# Reading a Helical Binder Against a RelE/StbE-Family Toxin

The target is a RelE/StbE family addiction module toxin from Verrucomicrobiota, possibly one domain of a larger protein. The binder is an 83-residue minibinder.

Target sequence: MDFKVIWTPRGLESLRSALEYVAERNPDAAARLGTAILRGVGRLEQFPHLGHVFHKLGRDDVREMPVRPYRVFYRVIEPQRVVYVLTVWHGARQEPDFQGDDIQ

Starting binder sequence: QDFIEKVDKQIDKFEKRLKKVGPDDPSPEVEFLQEVLNKFKAKHIEDEDGEDLEEYAEQFKANVEIRNLILDFLEKKKKKEQQ

Co-folded model of the target and the binder:
């Protein structure tokens, strides 16, 4: 019934980098951000379509979920009932480039 | 066996650290970490066959770095309040 949520290596590294960057200025804000991201990603087990489709790729299986000021990008693989968390991305940055390694 | 013992040690370590922070901090972050801990403990106890336990342990290990990082931040907050 529920989807299995798997963090890719890029996903985990990007989350760690975001939290450490925030924590340099405000550890409380970093704890709040980390909690919000993990709680939001946890909801994807039941609601994999909670985020919006990232249309720039010309495909409908990569979605994004906002956790301000960050965007969490993930891919939904319906037949296998799996969600891959691809990256955590700061909203002010130029949008990420997803190449074959990220989507495989 | 060794795999299960390693998971149990990580759960115990996480729980001990959370108890030092949690009683004095009713924040949503502490509540979230407690919910995560409770879910893993319940699943670990209920898995008599071991098949689901390996899958949950992989997800537990995959997120352990981030949970520890969040807990590190909460511990720093508590130390500042005690100064």
């Amino acid at each position: 019934m529920d989807f299995k949520v798997i963090w890719t290596p890029r996903g985990l590294e990007s989350l760690r980098s975001a939290l450490e960057y925030v924590a340099e200025r405000n550890p409380d804000a970093a704890a709040r951000l980390g909690t919000a991201i993990l709680r939001g990603v946890g909801r994807l087990e039941q609601f994999p379509h909670l985020g919006h489709v990232f249309h720039k790729l010309g495909r409908d299986d990569v979605r994004e979920m906002p956790v301000r000021p960050y965007r969490v990008f993930y891919r939904v693989i319906e037949p296998q009932r799996v969600v891959y968390v691809l990256t955590v991305w700061h909203g002010a940055r130029q949008e990420p480039d997803f190449q074959g390694d990220d989507i495989q | 066996q060794d795999f299960i013992e390693k998971v149990d040690k990580q759960i115990d370590k996480f729980e001990k650290r959370l108890k030092k922070v949690g009683p004095d901090d009713p924040s949503p972050e502490v509540e979230f970490l407690q919910e995560v801990l409770n879910k893993f403990k319940a699943k670990h106890i209920e898995d008599e066959d071991g098949e689901d336990l390996e899958e949950y342990a992989e997800q537990f290990k995959a997120n352990v770095e981030i949970r520890n990082l969040i807990l590190d931040f909460l511990e720093k907050k508590k130390k500042k309040e005690q100064q």

No lab measurement stands behind this account: the structures are computed, and each effect is called from how a structure prediction model rates the interface.

## The site

The target offers mostly helical surface, from Leu12 to Arg39, plus Lys4 and Trp7 on strands. The binder meets it with two helices.

On binder helix 2, Glu29 lies against target Ala31, Arg32 and Thr35. Phe32 covers target Thr35, Leu38 and Arg39, and Glu35 forms a salt bridge with target Arg39.

Binder helix 3 runs the length of the site. Glu55 pairs with target Lys4, and Glu65 with target Arg16. Ile66, Leu69, Ile70, Phe73 and Leu74 supply greasy contacts, the last two reaching target Ala31. Lys77 rests on target Asp28.

This starting design is the first current lead. Each mutant below is built on the current lead and compared with it.

## Helix 2 and the far stretch of helix 3

What happens with arginine in place of Phe32 and tyrosine in place of Lys77? The mutant is predicted to bind much more weakly, so the current lead stays. Phe32 covers target Thr35, Leu38 and Arg39, while Lys77 touches target Asp28; the model cannot settle on a placement for the new pair. One likely problem is arginine's positive charge beside target Arg39.

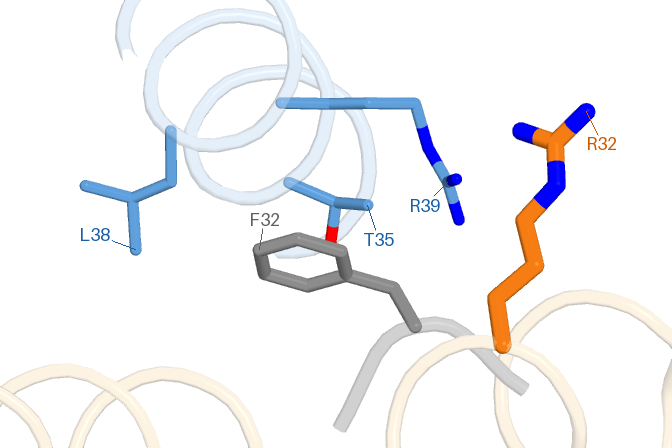
Arginine in place of Phe32, laid onto the earlier design's pose, with target Thr35, Leu38 and Arg39; the old side chain is gray, the new one orange and the target's residues blue. Here and below, any dashes link polar atoms that lie close in one sampled model; some don't hold up in repeat predictions, and the text doesn't count them.

Can isoleucine in place of Phe73 work alongside arginine in place of Leu74? Computed binding goes down, and the lead is unchanged. Phe73 spans target Leu19, Ala23, Pro27, Ala30 and Ala31, and Leu74 also meets Ala31. The mutant has no dependable modelled pose. A charged arginine probably suits the small, nonpolar Ala31 poorly, though the two replacements are not separated.

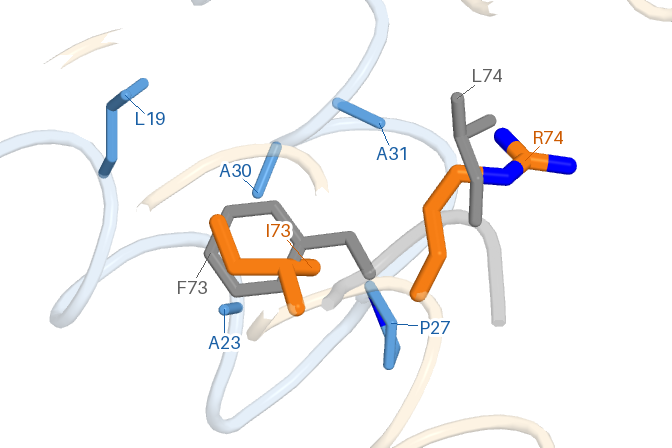
Isoleucine in place of Phe73 and arginine in place of Leu74, with target Leu19, Ala23, Pro27, Ala30 and Ala31.

Would three changes on helix 3 be tolerated: aspartate in place of Glu65, histidine in place of Leu69 and asparagine in place of Lys77? The modelled interface deteriorates badly, and the lead holds. The original residues give a salt bridge to target Arg16, packing on target Leu19 and contact with target Asp28. None can be traced reliably in the mutant. Asparagine lacks lysine's charge, which may matter beside Asp28, but the blame cannot be divided.

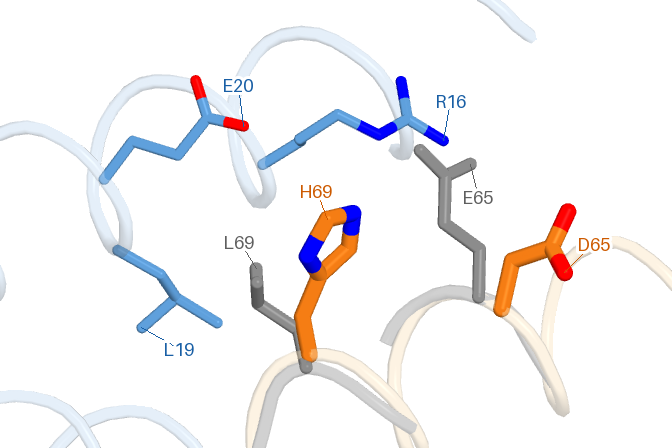
Histidine in place of Leu69 and aspartate in place of Glu65, with target Arg16, Leu19 and Glu20.

## From the target's Lys4 to its Ala31

Does more greasy surface help, with phenylalanine in place of Gln59, leucine in place of Asn63 and proline in place of Phe73? This mutant is predicted to bind far more weakly and is set aside. Gln59 only grazes target Lys4 and Val5, and Asn63 does the same at target Trp7 and Leu12; Phe73 has much broader contact. No trustworthy arrangement emerges. Proline tends to disrupt helices, a plausible contributor here.

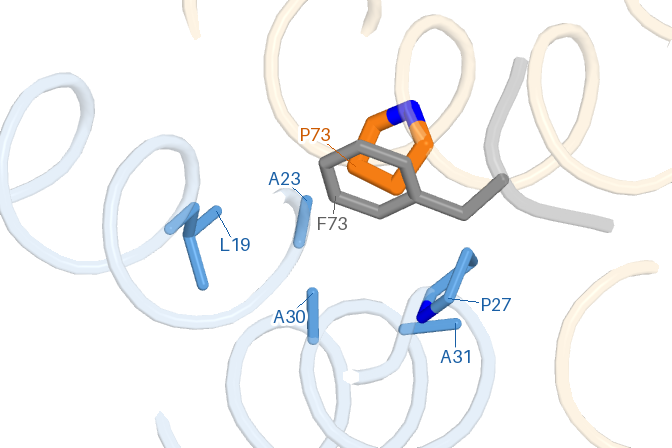
Proline in place of Phe73, with target Leu19, Ala23, Pro27, Ala30 and Ala31.

How does the lead respond to glycine in place of Glu55 and phenylalanine in place of Leu69? Computed binding goes down, so neither replacement is kept. Glycine has no side chain to continue the salt bridge with target Lys4, leaving only slight contact. Phe69 still packs on target Leu19, but the unchanged Ile70 loses target Ala31. Which change costs more is unclear.

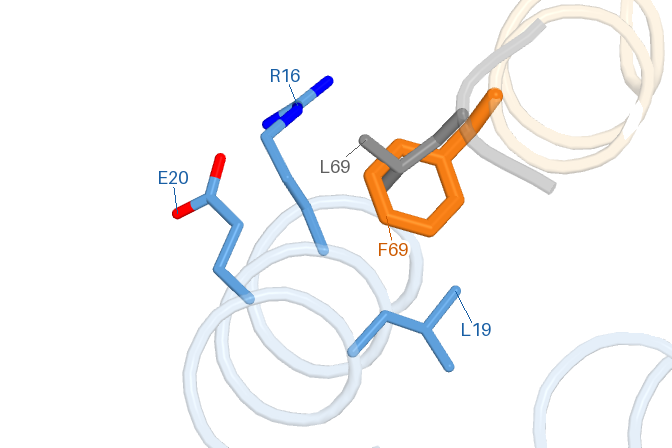
Phenylalanine in place of Leu69, with target Arg16, Leu19 and Glu20.

What about phenylalanine in place of Glu29, with isoleucine in place of Leu69? The mutant is predicted to bind much more weakly; the lead remains. Glu29 sits against target Ala31, Arg32 and Thr35, and Leu69 against target Leu19, but the new complex has no reliable pose. Losing glutamate's negative charge near Arg32 may hurt.

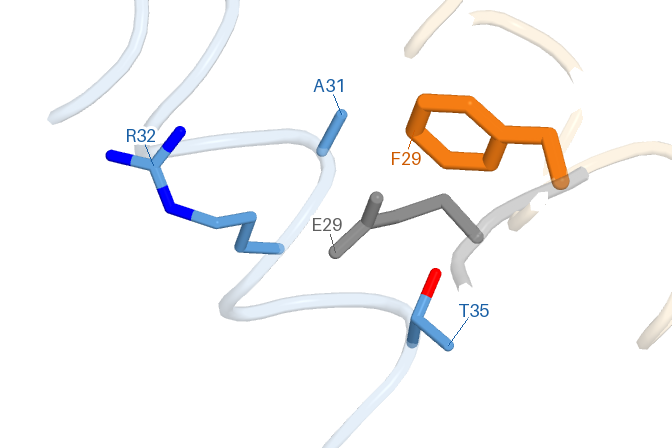
Phenylalanine in place of Glu29, with target Ala31, Arg32 and Thr35.

Is trimming gentler, with valine in place of both Leu69 and Leu74? The modelled interface deteriorates, and both leucines stay. They pack on target Leu19 and Ala31 respectively, contacts that cannot be confirmed in the mutant. Valine is smaller, so it perhaps fills these spots less well.

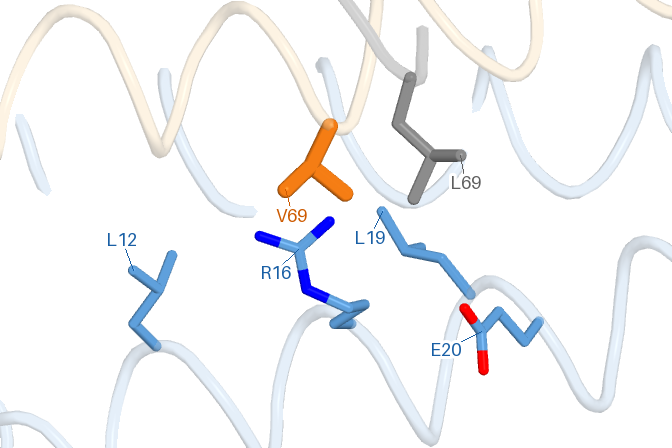
Valine in place of Leu69, with target Leu12, Arg16, Leu19 and Glu20.

Could methionine in place of Asn63, isoleucine in place of Leu74 and leucine in place of Lys77 strengthen helix 3? Computed binding goes down steeply, and the lead survives. Asn63 has only light contact with target Trp7 and Leu12, Leu74 packs on Ala31, and Lys77 meets Asp28. The model offers no firm pose for their replacements. Leucine cannot offer a charge to Asp28, one possible cost among three changes.

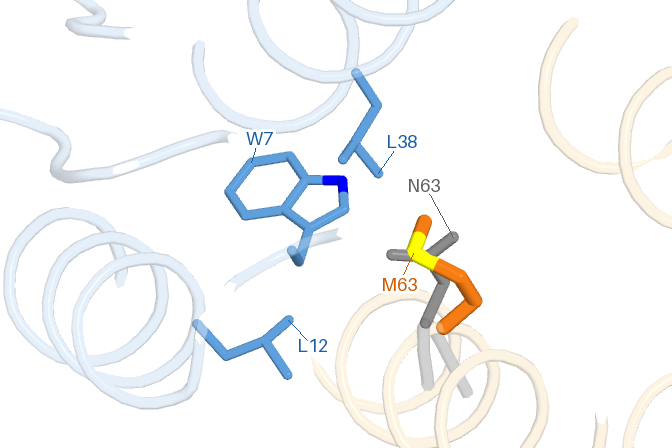
Methionine in place of Asn63, with target Trp7, Leu12 and Leu38.

Now consider tyrosine in place of Glu29, isoleucine in place of Phe73 and phenylalanine in place of Leu74: does the rearranged bulk fit? It is predicted to bind far more weakly, leaving the lead as it was. All three original residues touch target Ala31, and the model no longer places this region with confidence. Bulkier Phe74 may crowd the surface, but the combination hides each share.

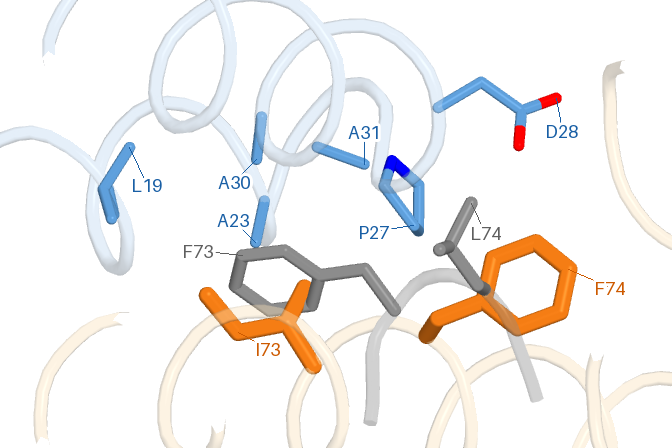
Isoleucine in place of Phe73 and phenylalanine in place of Leu74, with target Leu19, Ala23, Pro27, Asp28, Ala30 and Ala31.

## Around the target's Trp7, Arg16 and Leu38

What do alanine in place of Lys6 and glutamate in place of Asn63 do? Computed binding goes up, and this mutant becomes the current lead, carrying both replacements forward. Residue 6, on helix 1, has no steady target contact before or after. Glu63 gives up Asn63's light touches on target Trp7 and Leu12, and Glu55 stops packing on target Lys4. The contacts do not explain the gain.

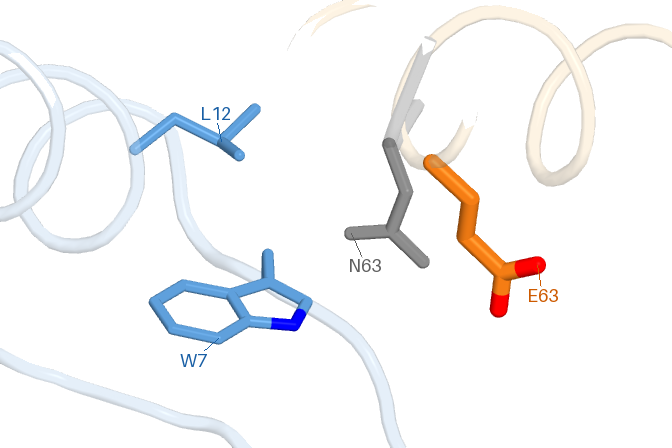
Glutamate in place of Asn63, with target Trp7 and Leu12.

Can the new lead accept glutamine in place of Glu65, phenylalanine in place of Arg67 and tyrosine in place of Phe73? The modelled interface deteriorates, so all three are dropped. Gln65 replaces the salt bridge to target Arg16 with a hydrogen bond, Phe67 loses target Leu38, and Tyr73 loses target Leu19 while keeping Ala23, Pro27, Ala30 and Ala31. Glu29 and Ile70 also lose target Ala31. Fewer contacts fit the decline, without singling out a culprit.

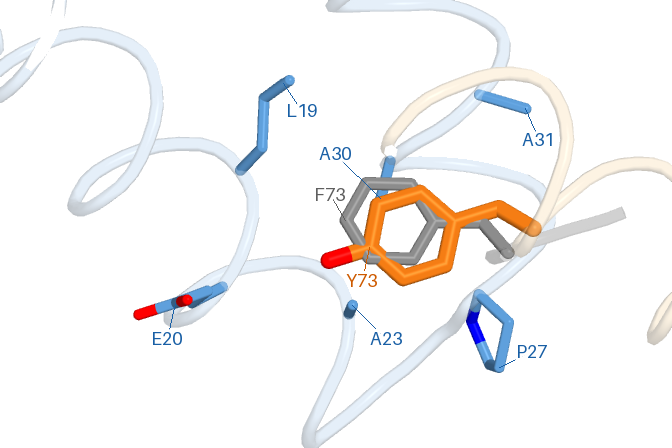
Tyrosine in place of Phe73, with target Leu19, Glu20, Ala23, Pro27, Ala30 and Ala31.

How about methionine in place of Glu29, tryptophan in place of Phe32 and glutamine in place of Phe73? The mutant is predicted to bind much more weakly, and the lead stands. These positions cover target residues from Leu19 to Arg39, yet the replacements yield no settled pose. Polar glutamine may suit the nonpolar patch around Ala30 and Ala31 poorly; the other two changes could matter as well.

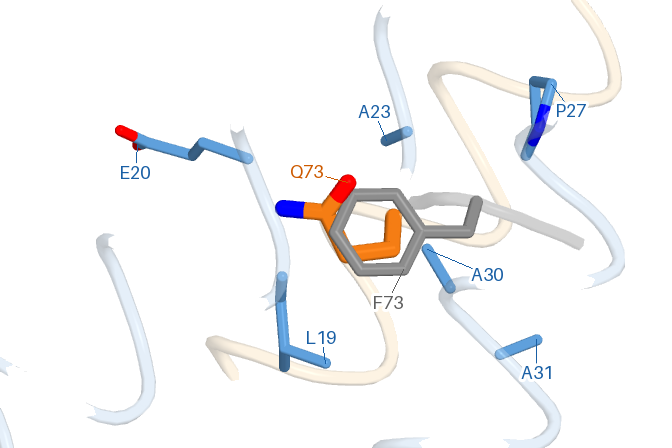
Glutamine in place of Phe73, with target Leu19, Glu20, Ala23, Pro27, Ala30 and Ala31.

What if lysine takes the place of Gln34 and phenylalanine that of Gln59? Computed binding drops sharply; neither is adopted. Position 34 has no steady target contact either way. The Gln59 side chain, however, hydrogen-bonds to the backbone of target Val5, and Phe59 does not. Glu29 also loses target Ala31 and Arg32, and Phe32 loses Thr35. Phenylalanine's nonpolar ring cannot replace that hydrogen bond, a likely part of the loss.

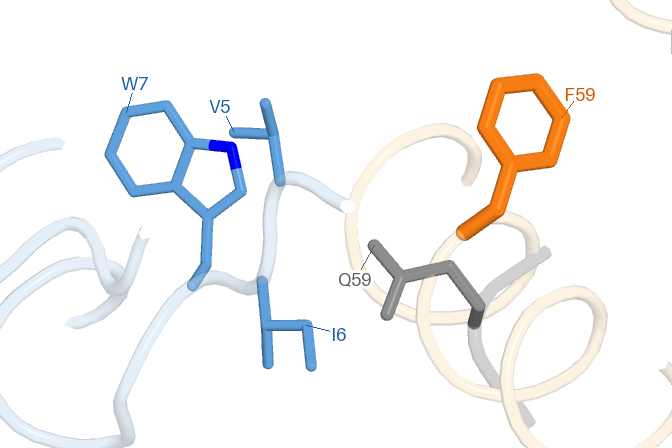
Phenylalanine in place of Gln59, with target Val5, Ile6 and Trp7.

Do tyrosine in place of Phe32, serine in place of Lys39 and tyrosine in place of Leu69 shift the balance? Predicted binding is about even, so the current lead is retained. Tyr32 keeps target Thr35, Leu38 and Arg39. Ser39 loses a salt bridge with target Glu45, while Tyr69 keeps Arg16 and adds Leu19. Ile70 gains Thr35, but Glu65 loses its salt bridge with Arg16. These gains and losses may roughly cancel.

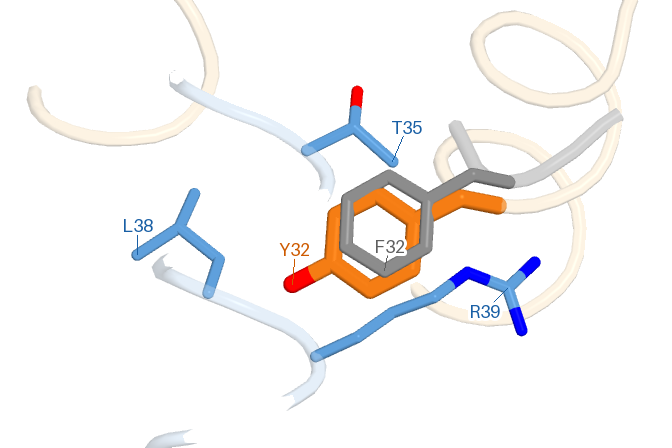
Tyrosine in place of Phe32, with target Thr35, Leu38 and Arg39.

Would tyrosine serve in place of both Glu29 and Arg67? The pair is predicted to bind more weakly, and the lead is kept. Tyr29 still packs on target Ala31, Arg32 and Thr35, and Tyr67 on Leu38; only Ile66's contact with target Leu12 disappears. Since packing largely survives, the lost charge of Glu29 near Arg32 may contribute, though Arg67 changes too.

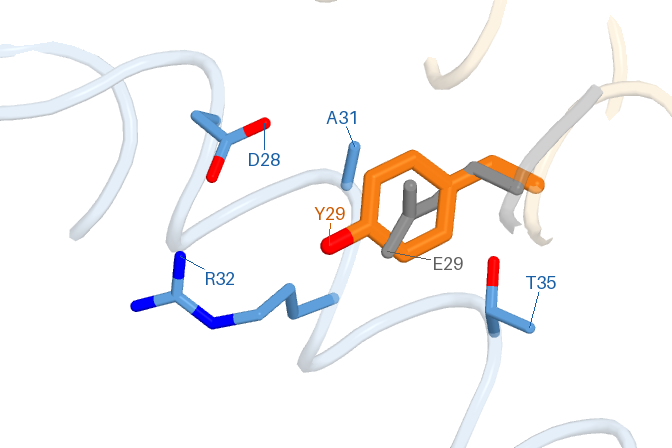
Tyrosine in place of Glu29, with target Asp28, Ala31, Arg32 and Thr35.

Can smaller residues do the job: valine in place of Glu29, glycine in place of Leu69 and valine in place of Ile70? The modelled interface deteriorates greatly, and the lead is untouched. The originals meet target Ala31, Arg32 and Thr35; Arg16; and Ala31 and Gly34. No dependable pose remains. Glycine removes a whole side chain, so lost packing is a reasonable suspicion.

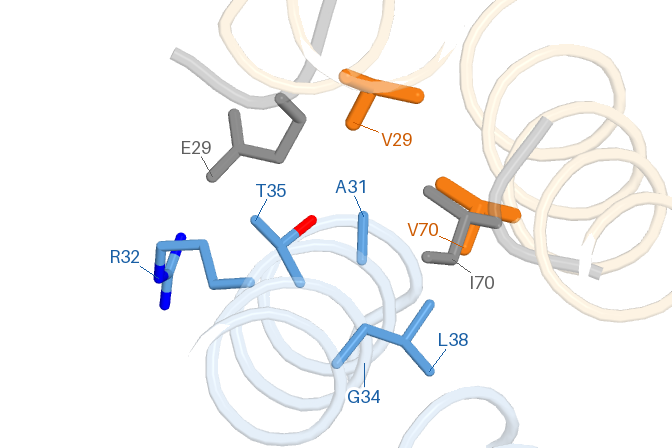
Valine in place of Glu29 and Ile70, laid onto the earlier design's pose, with target Ala31, Arg32, Gly34, Thr35 and Leu38.

## Along helix 3, from Trp7 to Pro27

What follows from lysine in place of Asp2, leucine in place of Ile66 and alanine in place of Phe73? The mutant is predicted to bind more tightly and becomes the current lead with all three replacements. Lys2 has no steady target contact. Leu66 trades target Leu15 and Leu38 for Trp7, keeping Leu12. Ala73 retains only Ala30 and Ala31, while Ile70 gains Thr35 and Lys80 gains Pro27. Small Ala73 perhaps allows a better overall fit, but its share is not isolated.

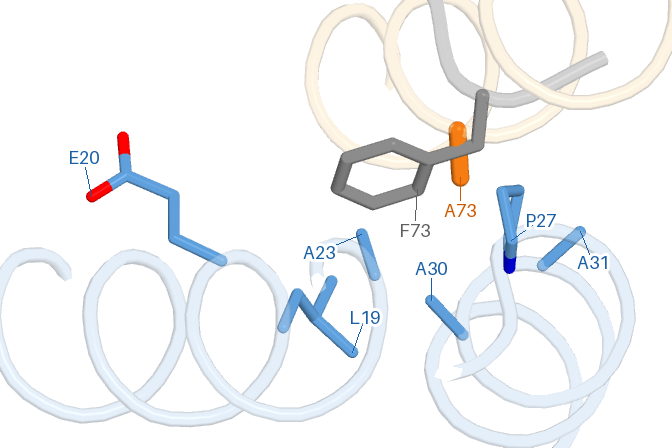
Alanine in place of Phe73, with target Leu19, Glu20, Ala23, Pro27, Ala30 and Ala31.

Does anything change with glutamate in place of Pro23, in a loop, and arginine in place of Ala57, on helix 3? Computed binding is essentially level, and the lead stays. Neither position has steady target contact before or after, which plausibly explains the small effect.

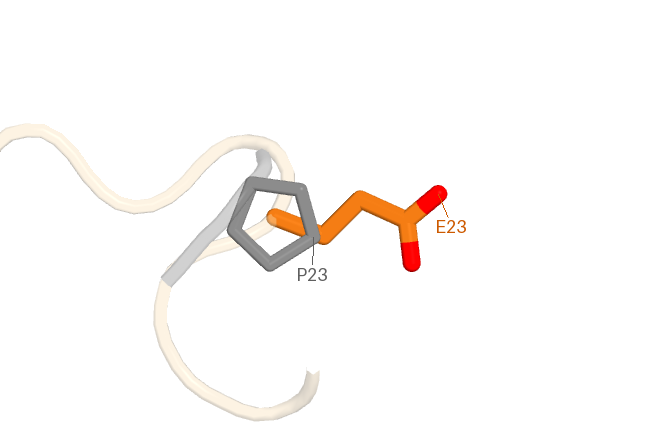
Glutamate in place of Pro23, with no target residue close enough to be drawn.

Finally, can glutamine in place of Leu66 and alanine in place of Ile70 hold the site? Computed binding falls heavily, so both are rejected. Leu66 packs on target Trp7 and Leu12, and Ile70 on Ala31, Gly34, Thr35 and Leu38; the mutant has no confident placement. Together they swap greasy bulk for a polar side chain and a smaller one, a likely weakness here.

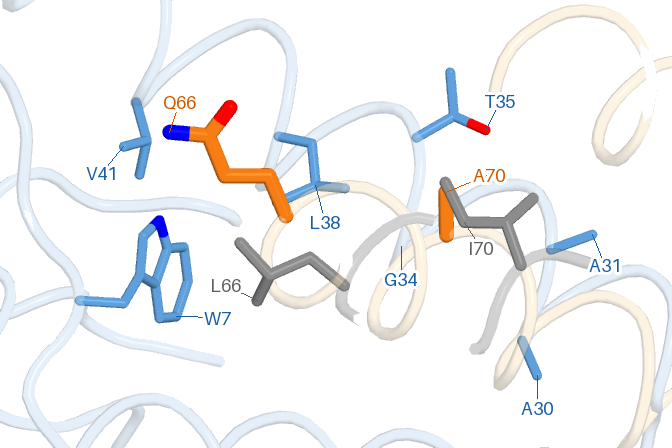
Alanine in place of Ile70 and glutamine in place of Leu66, laid onto the earlier design's pose, with target Trp7, Ala30, Ala31, Gly34, Thr35, Leu38 and Val41.

## The finished complex

The overall best is the lead carrying Lys2, Ala6, Glu63, Leu66 and Ala73. It is predicted to bind far more tightly than the starting design, with a confidently modelled interface.

Final binder sequence: QKFIEAVDKQIDKFEKRLKKVGPDDPSPEVEFLQEVLNKFKAKHIEDEDGEDLEEYAEQFKAEVELRNLILDALEKKKKKEQQ

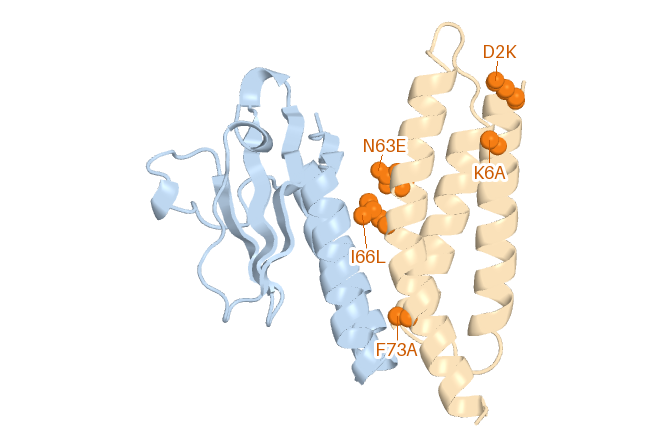
The whole final complex, with the target pale blue, the binder pale orange and the side chains that differ from the start as orange spheres.

## What this target wants from a binder

The predictions favor a greasy stripe on binder helix 3. Leu66 serves target Trp7 and Leu12; Leu69 serves Leu15, Arg16 and Leu19; Ile70 covers Ala31, Gly34, Thr35 and Leu38; and Leu74 meets Ala31. Polar or trimmed substitutes here appear only in mutants predicted to be weaker. Tyrosine at 69 is the one replacement in an even result, and it came with others.

Bigger is not always better. Alanine at 73 belongs to the best design, while isoleucine, proline, tyrosine and glutamine there all sit in weaker combinations. At 63, glutamate is favored over leucine or methionine, though the contacts do not say why.

On helix 2, an aromatic residue suits position 32: phenylalanine is kept and tyrosine looks tolerable, while arginine and tryptophan occur in much weaker mutants. Glu29 is worth keeping, since none of its replacements comes out ahead. Glu35, never varied, keeps its salt bridge with target Arg39.

Charge and polarity matter at the edges. Lys77 pairs with target Asp28 in the final model, and every mutant replacing it fares much worse. Gln59 is best left polar, and Arg67 is safer than phenylalanine or tyrosine. Yet not every charged contact is essential: the final interface no longer relies on Glu55 or Glu65. Because most changes came in groups, these are preferences to test, not settled rules.